User: A tryptophan sits in a loop at the site I'm studying on ribosomal-protein-alanine N-acetyltransferase from Desulfovibrionaceae. How does this 63-residue minibinder meet it?

Target: MDYSFEQLGEKDLPELVALEKQCFSHPWGEKEFRLGLERKIFYVFGFTSPDGLLAYCSLHMVAGEAEILNIAVRSDLRRRGLGERLLRLIVQISKKMNIQSMYLEVRVSNLPAQALYRKLGFEQVGMRKKYYPDTGEDALVLRLDVENRESFPSAKEPGA

Starting binder: MSLTRRLYKAFLEALEEAREAGDEEAEEAIYELLKDFKRRGGQRLSPEEKEEYFRRIREVLRR

This is the structural model for those sequences.
Amino acid sequence: MDYSFEQLGEKDLPELVALEKQCFSHPWGEKEFRLGLERKIFYVFGFTSPDGLLAYCSLHMVAGEAEILNIAVRSDLRRRGLGERLLRLIVQISKKMNIQSMYLEVRVSNLPAQALYRKLGFEQVGMRKKYYPDTGEDALVLRLDVENRESFPSAKEPGA
Amino acid sequence: MSLTRRLYKAFLEALEEAREAGDEEAEEAIYELLKDFKRRGGQRLSPEEKEEYFRRIREVLRR
Repeated sequence: MDYSFEQLGEKDLPELVALEKQCFSHPWGEKEFRLGLERKIFYVFGFTSPDGLLAYCSLHMVAGEAEILNIAVRSDLRRRGLGERLLRLIVQISKKMNIQSMYLEVRVSNLPAQALYRKLGFEQVGMRKKYYPDTGEDALVLRLDVENRESFPSAKEPGA
Repeated sequence: MSLTRRLYKAFLEALEEAREAGDEEAEEAIYELLKDFKRRGGQRLSPEEKEEYFRRIREVLRR
């Protein structure tokens, strides 16, 4: 499947809203996305294709820090590595923008997302009790040290 | 929805409400609150600190 990594803007609002509604029970609407993009309150990056928006990640940046606000992958494309690919690109862009640290919040029950974040080098730095009002669930706060995040692809042991 | 994501939504809704009312002072005040929130640490703020921003947003809109 052919797709491109892009920073999304106002022209992408219909597809952003559609993906948001597919992925979340309490989606943001067009007004929130438009104002956030217009005022540069956050940035949105995603995978675009001729078939529409495949995934997006929203984040904001200030003073050398970034906070991931949301990650969404089209439901029929999940478990194909798109989320991991998107996050790796976000980390690369963040490094080029002189971001030193990235933070995110994740439900304690979301073990697959936690595993992905740890694979990328995020580490737990906090916990917020009863953070999600819908379930009363706790959140983990994870941090990635972007400046010191040096990984080399070591896919196999020597002799592969 | 996380408390942080709820707070961002509240900021954006307040900005829209102020803009629709033509209240430029409220709109600027909400924007300044958001900048302050981000500068002070955003997601890293405690739940109590984040709840303070909800209260401050409401105060601006009720002026």

Model: The binder's first helix lies across that tryptophan, W28. Its second helix passes target R39 and I41, and the following loop reaches the strands carrying target E67 and Y103. All structures and outcomes here are computed predictions, not measurements. Each variant makes swaps in the template, the best binder so far.

User: Does E to I at position 16, with Y to E at position 31, enhance binding?

Model: Yes, it enhances predicted binding. In the first helix, I16 keeps the contacts with target K31 and L35 and adds E32. In the second, E31 forms a salt bridge with target R39, where tyrosine only rests against it. Either swap could be responsible, and both enter the template.

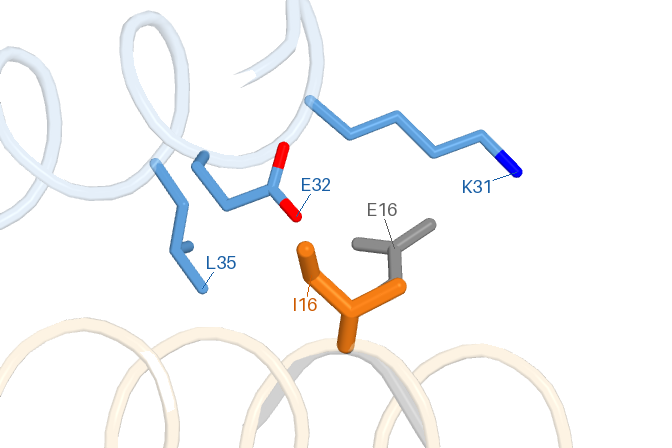
E to I at position 16, with the old side chain gray, the new one orange, and target K31, E32 and L35 blue. These views use one predicted model apiece and draw its polar contacts as dashes; the text follows the consensus of the predictions, so the two can differ.

User: Would R to Y at both positions 5 and 44 tighten or loosen the grip?

Model: Loosen it, by prediction. Binder Y5 hydrogen-bonds to target E20 and W28 but gives up the salt bridge to E20. In the loop, Y44 loses the bridge to target E65 and the contacts with Y103 and R128. These acidic partners probably prefer arginine.

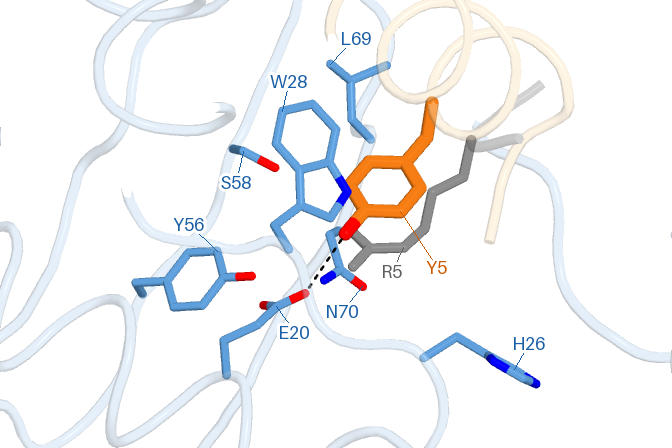
R to Y at position 5, near target E20, W28, L69 and N70.

User: If Q to R at position 43 and R to D at position 44 were the only differences, would binding remain the same?

Model: No, it is predicted to decrease. Binder R43 takes over the bridge to target E65 but loses glutamine's contacts with E67, L104 and E105, while D44 finds no lasting partner. Moving the positive charge along the loop apparently fails to compensate.

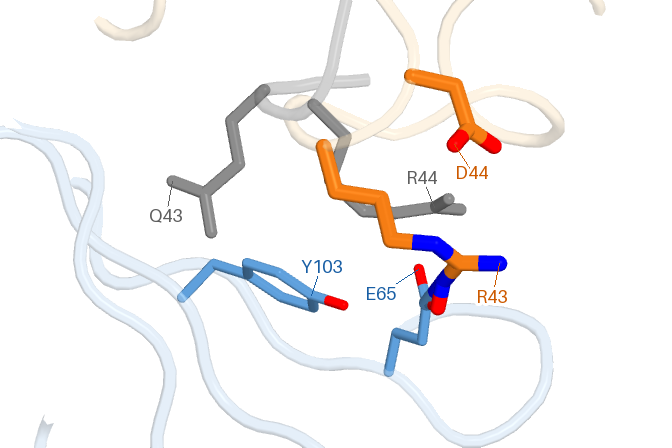
Q to R at position 43 and R to D at position 44, with the old binder overlaid on the new pose, near target E65 and Y103.

User: Does L to F at position 12, with E to M at position 20, give the target a stronger partner?

Model: No, a far weaker one in the model. Binder F12 reaches further, adding target G36, I41 and F42, but M20 loses the salt bridge to target K31, and binder R19 loses its bridge to E38. The larger ring may shift the helix, though the swaps cannot be separated.

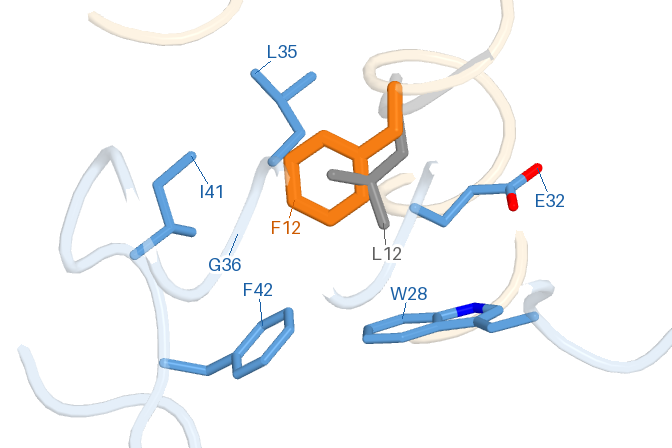
L to F at position 12, among target W28, L35, I41 and F42.

User: Would a variant with E to L at position 27 beat the template?

Model: Probably not; they are predicted to be even, so the template stays. This second-helix position loses its salt bridge to target R39 and gains nothing. Binder E31 also pairs with R39, which may make that bridge dispensable.

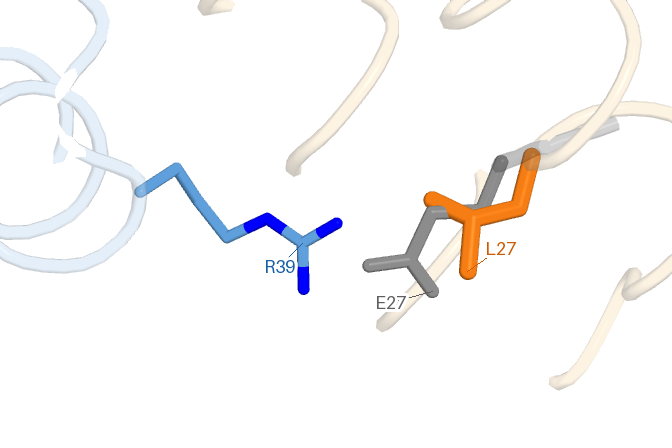
E to L at position 27, with target R39.

User: Does I to Q at position 16, with E to R at position 31, improve binding, or is it a liability?

Model: It's a predicted liability. Binder Q16 only grazes target K31 and L35, where isoleucine sits snugly, and R31 replaces the salt bridge with a positive charge beside target R39. Looser packing and repulsion could both contribute.

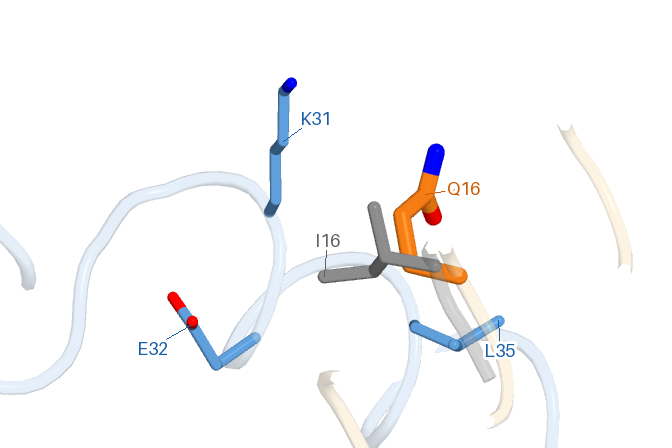
I to Q at position 16, with target K31, E32 and L35.

User: Does E to P at position 27 enhance binding?

Model: No, predicted binding is unaltered, and E27 stays. The bridge to target R39 goes again, and binder Q43 slips off target Y103. Proline often disrupts helices, but this position seems tolerant.

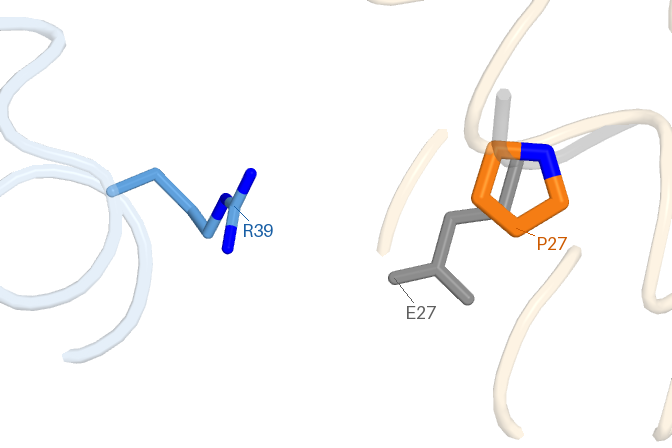
E to P at position 27, with target R39.

User: Would Q to L at position 43 tighten or loosen the grip?

Model: Tighten it, the model predicts. Leucine gives up a hydrogen bond to the backbone of target Y103, but keeps its own backbone bond to E67 and still nestles against E67, Y103, L104 and E105. A nonpolar side chain may better suit the carbon-rich parts of these strands. L43 joins the template.

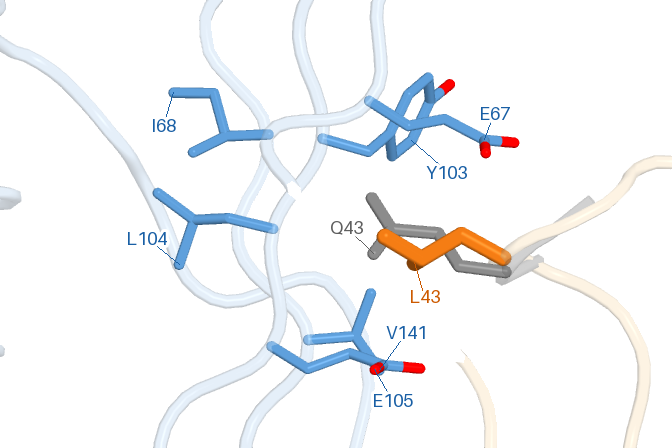
Q to L at position 43, among target E67, Y103, L104 and E105.

User: With only L to M at position 34, would binding remain the same?

Model: Yes, it is expected to. Both side chains lean on target I41 from the second helix, suggesting that either nonpolar residue serves. The template keeps leucine.

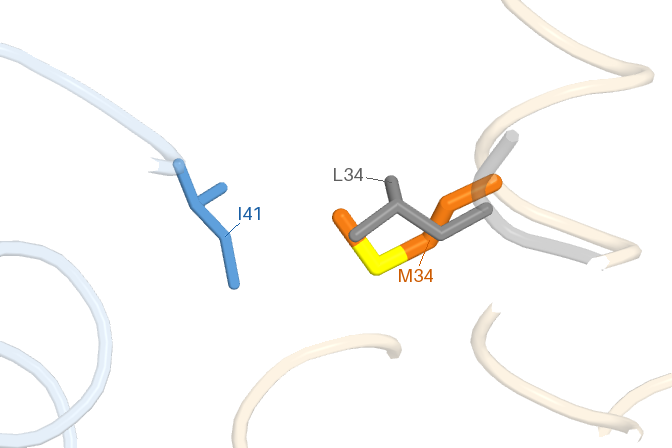
L to M at position 34, beside target I41.

User: Does E to Y at position 31, with L to D at position 43, make a stronger partner?

Model: No, a much weaker one by prediction. Binder Y31 touches target R39 without a salt bridge, and D43 puts negative charge beside target E67 and E105. Hydrogen bonds from binder S2 to target E105 and binder L45 to target R128 also disappear. Repulsion plausibly unsettles the loop.

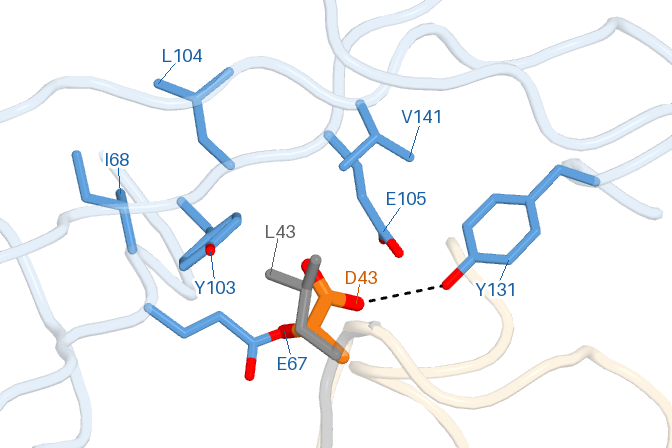
L to D at position 43, among target E67, Y103 and E105.

User: Would a variant with K to N at position 38 and P to K at position 47 beat the template?

Model: Most likely, yes, according to the prediction. Binder N38 touches target H60 as lysine does. In the third helix, K47 trades proline's contact with target R128 for packing against K130 and a hydrogen bond to its backbone, while still meeting Y131. That may outweigh binder Y8 losing its hydrogen bond to H60, though neither swap is tested alone. Both are carried forward.

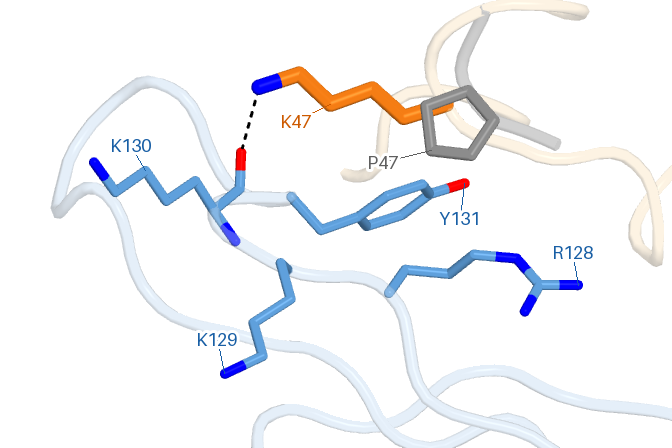
P to K at position 47, near target R128, K130 and Y131.

User: Is R to D at position 19, with L to N at position 43, an improvement or a liability?

Model: A large predicted liability. Binder D19 escapes the like charge of target R39 but loses the bridge to E38. Binder N43 gains a hydrogen bond to target E65 yet leaves L104 and E105, and neighbouring R44 lets go of target Y103 and R128. The new bond seems a poor trade.

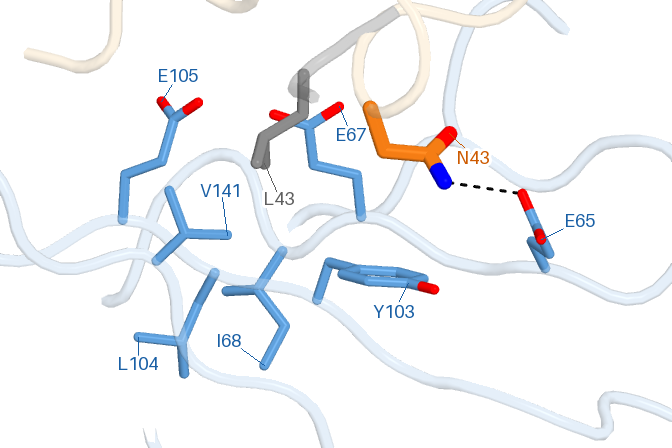
L to N at position 43, among target E65, E67, Y103 and E105.

User: Does Y to F at position 8 enhance binding?

Model: No, it reduces predicted binding. Both rings sit against target W28, I41, H60 and L69. The template already lacks the hydrogen bond to H60, so the contacts don't explain why the hydroxyl matters.

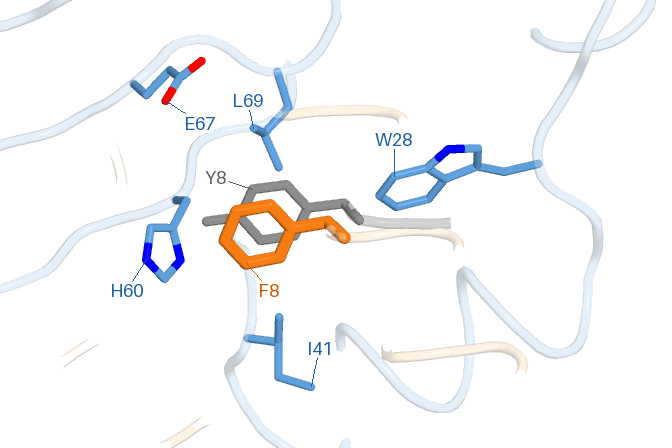
Y to F at position 8, among target W28, I41, H60 and L69.

User: Would L to H at position 43, with R to F at position 44, tighten or loosen the grip?

Model: Loosen it greatly, in the model. Binder H43 still meets target Y103 and gains a backbone bond to R128, but leaves E67, L104 and E105. Binder F44 retains its backbone bond to R128 while losing Y103 and the E65 bridge. These rings seem to fit the loop poorly.

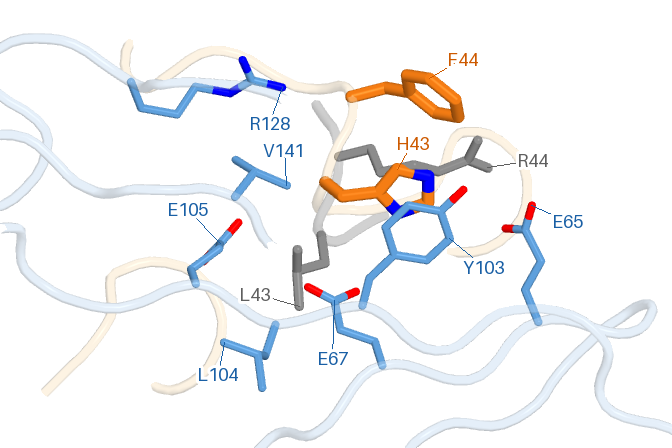
L to H at position 43 and R to F at position 44, near target E65, E67, Y103 and R128.

User: With R to L at position 6 and E to D at position 31, would binding remain the same?

Model: Yes, predicted binding is about the same, and neither swap is kept. Binder L6 rests on target P133 as arginine does. The shorter D31 hardly reaches target R39, so that bridge may be inessential, unless L6 offsets its loss.

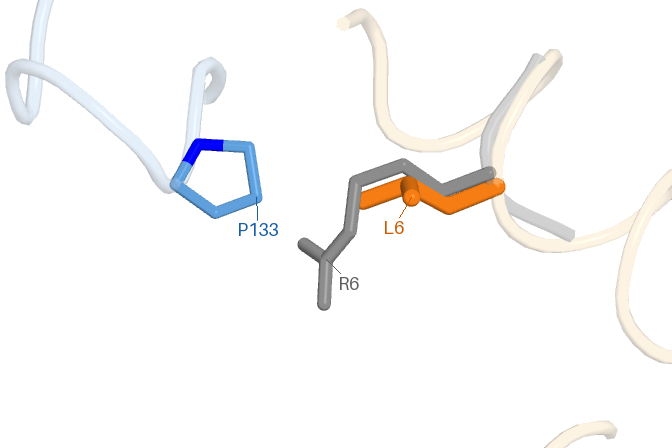
R to L at position 6, beside target P133.

User: Does L to I at position 45 give the target a stronger partner?

Model: No, a far weaker one is predicted. This loop position loses its backbone hydrogen bond to target R128. Binder L43 loses its bond to target E67, and binder S2 and T4 lose theirs to E105, although T4 gains one to E67 and Y8 regains one to H60. Branching near the backbone may reshape the loop and shift the binder.

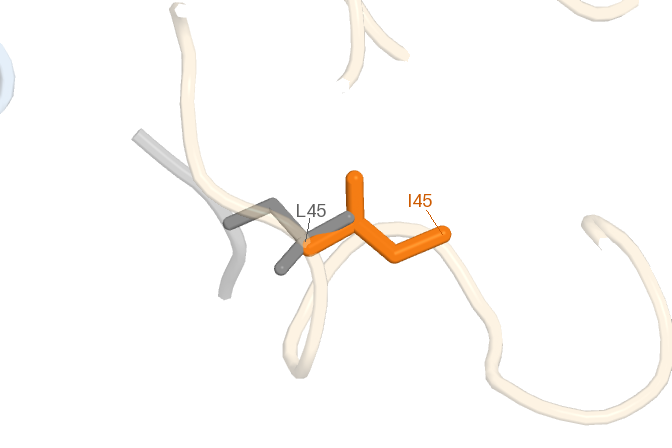
L to I at position 45, with no target residue close enough to draw.

User: Would a variant with L to W at position 45 and K to Y at position 47 beat the template?

Model: Probably not; it is predicted to fall far short. Both new residues merely brush target R128, and the backbone bond to it goes, along with lysine's contacts with target K130 and Y131. Distant salt bridges to target E38 and R39 also break, suggesting that the whole binder shifts.

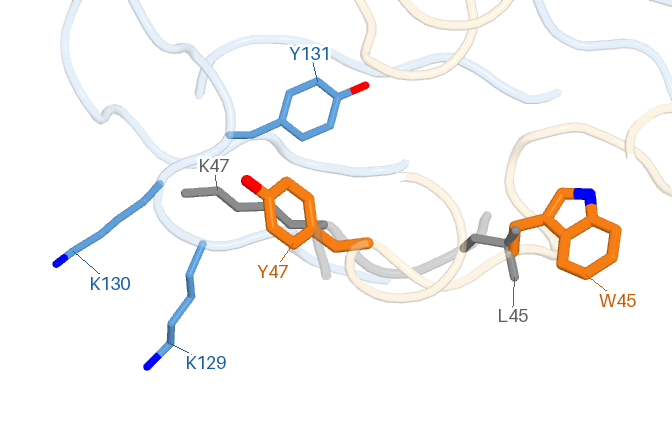
L to W at position 45 and K to Y at position 47, near target K129, K130 and Y131.

User: Which design comes out best, and what does this target want?

Model: The best design carries I16, E31, N38, L43 and K47. It is predicted to bind far better than the start, with a confidently modelled interface.

Final binder: MSLTRRLYKAFLEALIEAREAGDEEAEEAIEELLKDFNRRGGLRLSKEEKEEYFRRIREVLRR

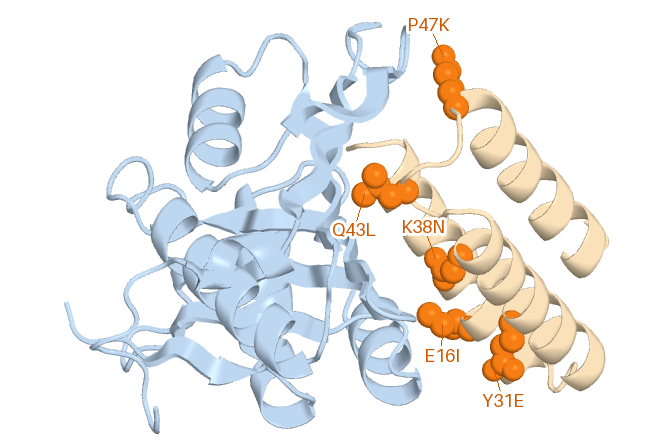
The final complex, with the target pale blue, the binder pale orange, and side chains that differ from the start as orange spheres.

The predictions favor a first helix with tyrosine at position 8 against target W28 and H60. Paired swaps give less direct support for binder R5 opposite target E20, for L12 and I16 over target L35, and for binder R19 and E20 facing opposite charges.

In the binder's loop, they favor leucine at 43 against the target's strands and leucine at 45, both anchored by backbone hydrogen bonds. Arginine at 44 beside target E65 and lysine at 47 beside target K130 also look useful, again on paired evidence.

Binder positions 27 and 34 tolerate the swaps tried, and an acid at 31 suits target R39. The predictions argue against arginine at 31, charged or polar replacements for L43, and even isoleucine at 45. Every variant that adds an aromatic ring at 5, 12, 44, 45 or 47 also fares worse, though always alongside another swap.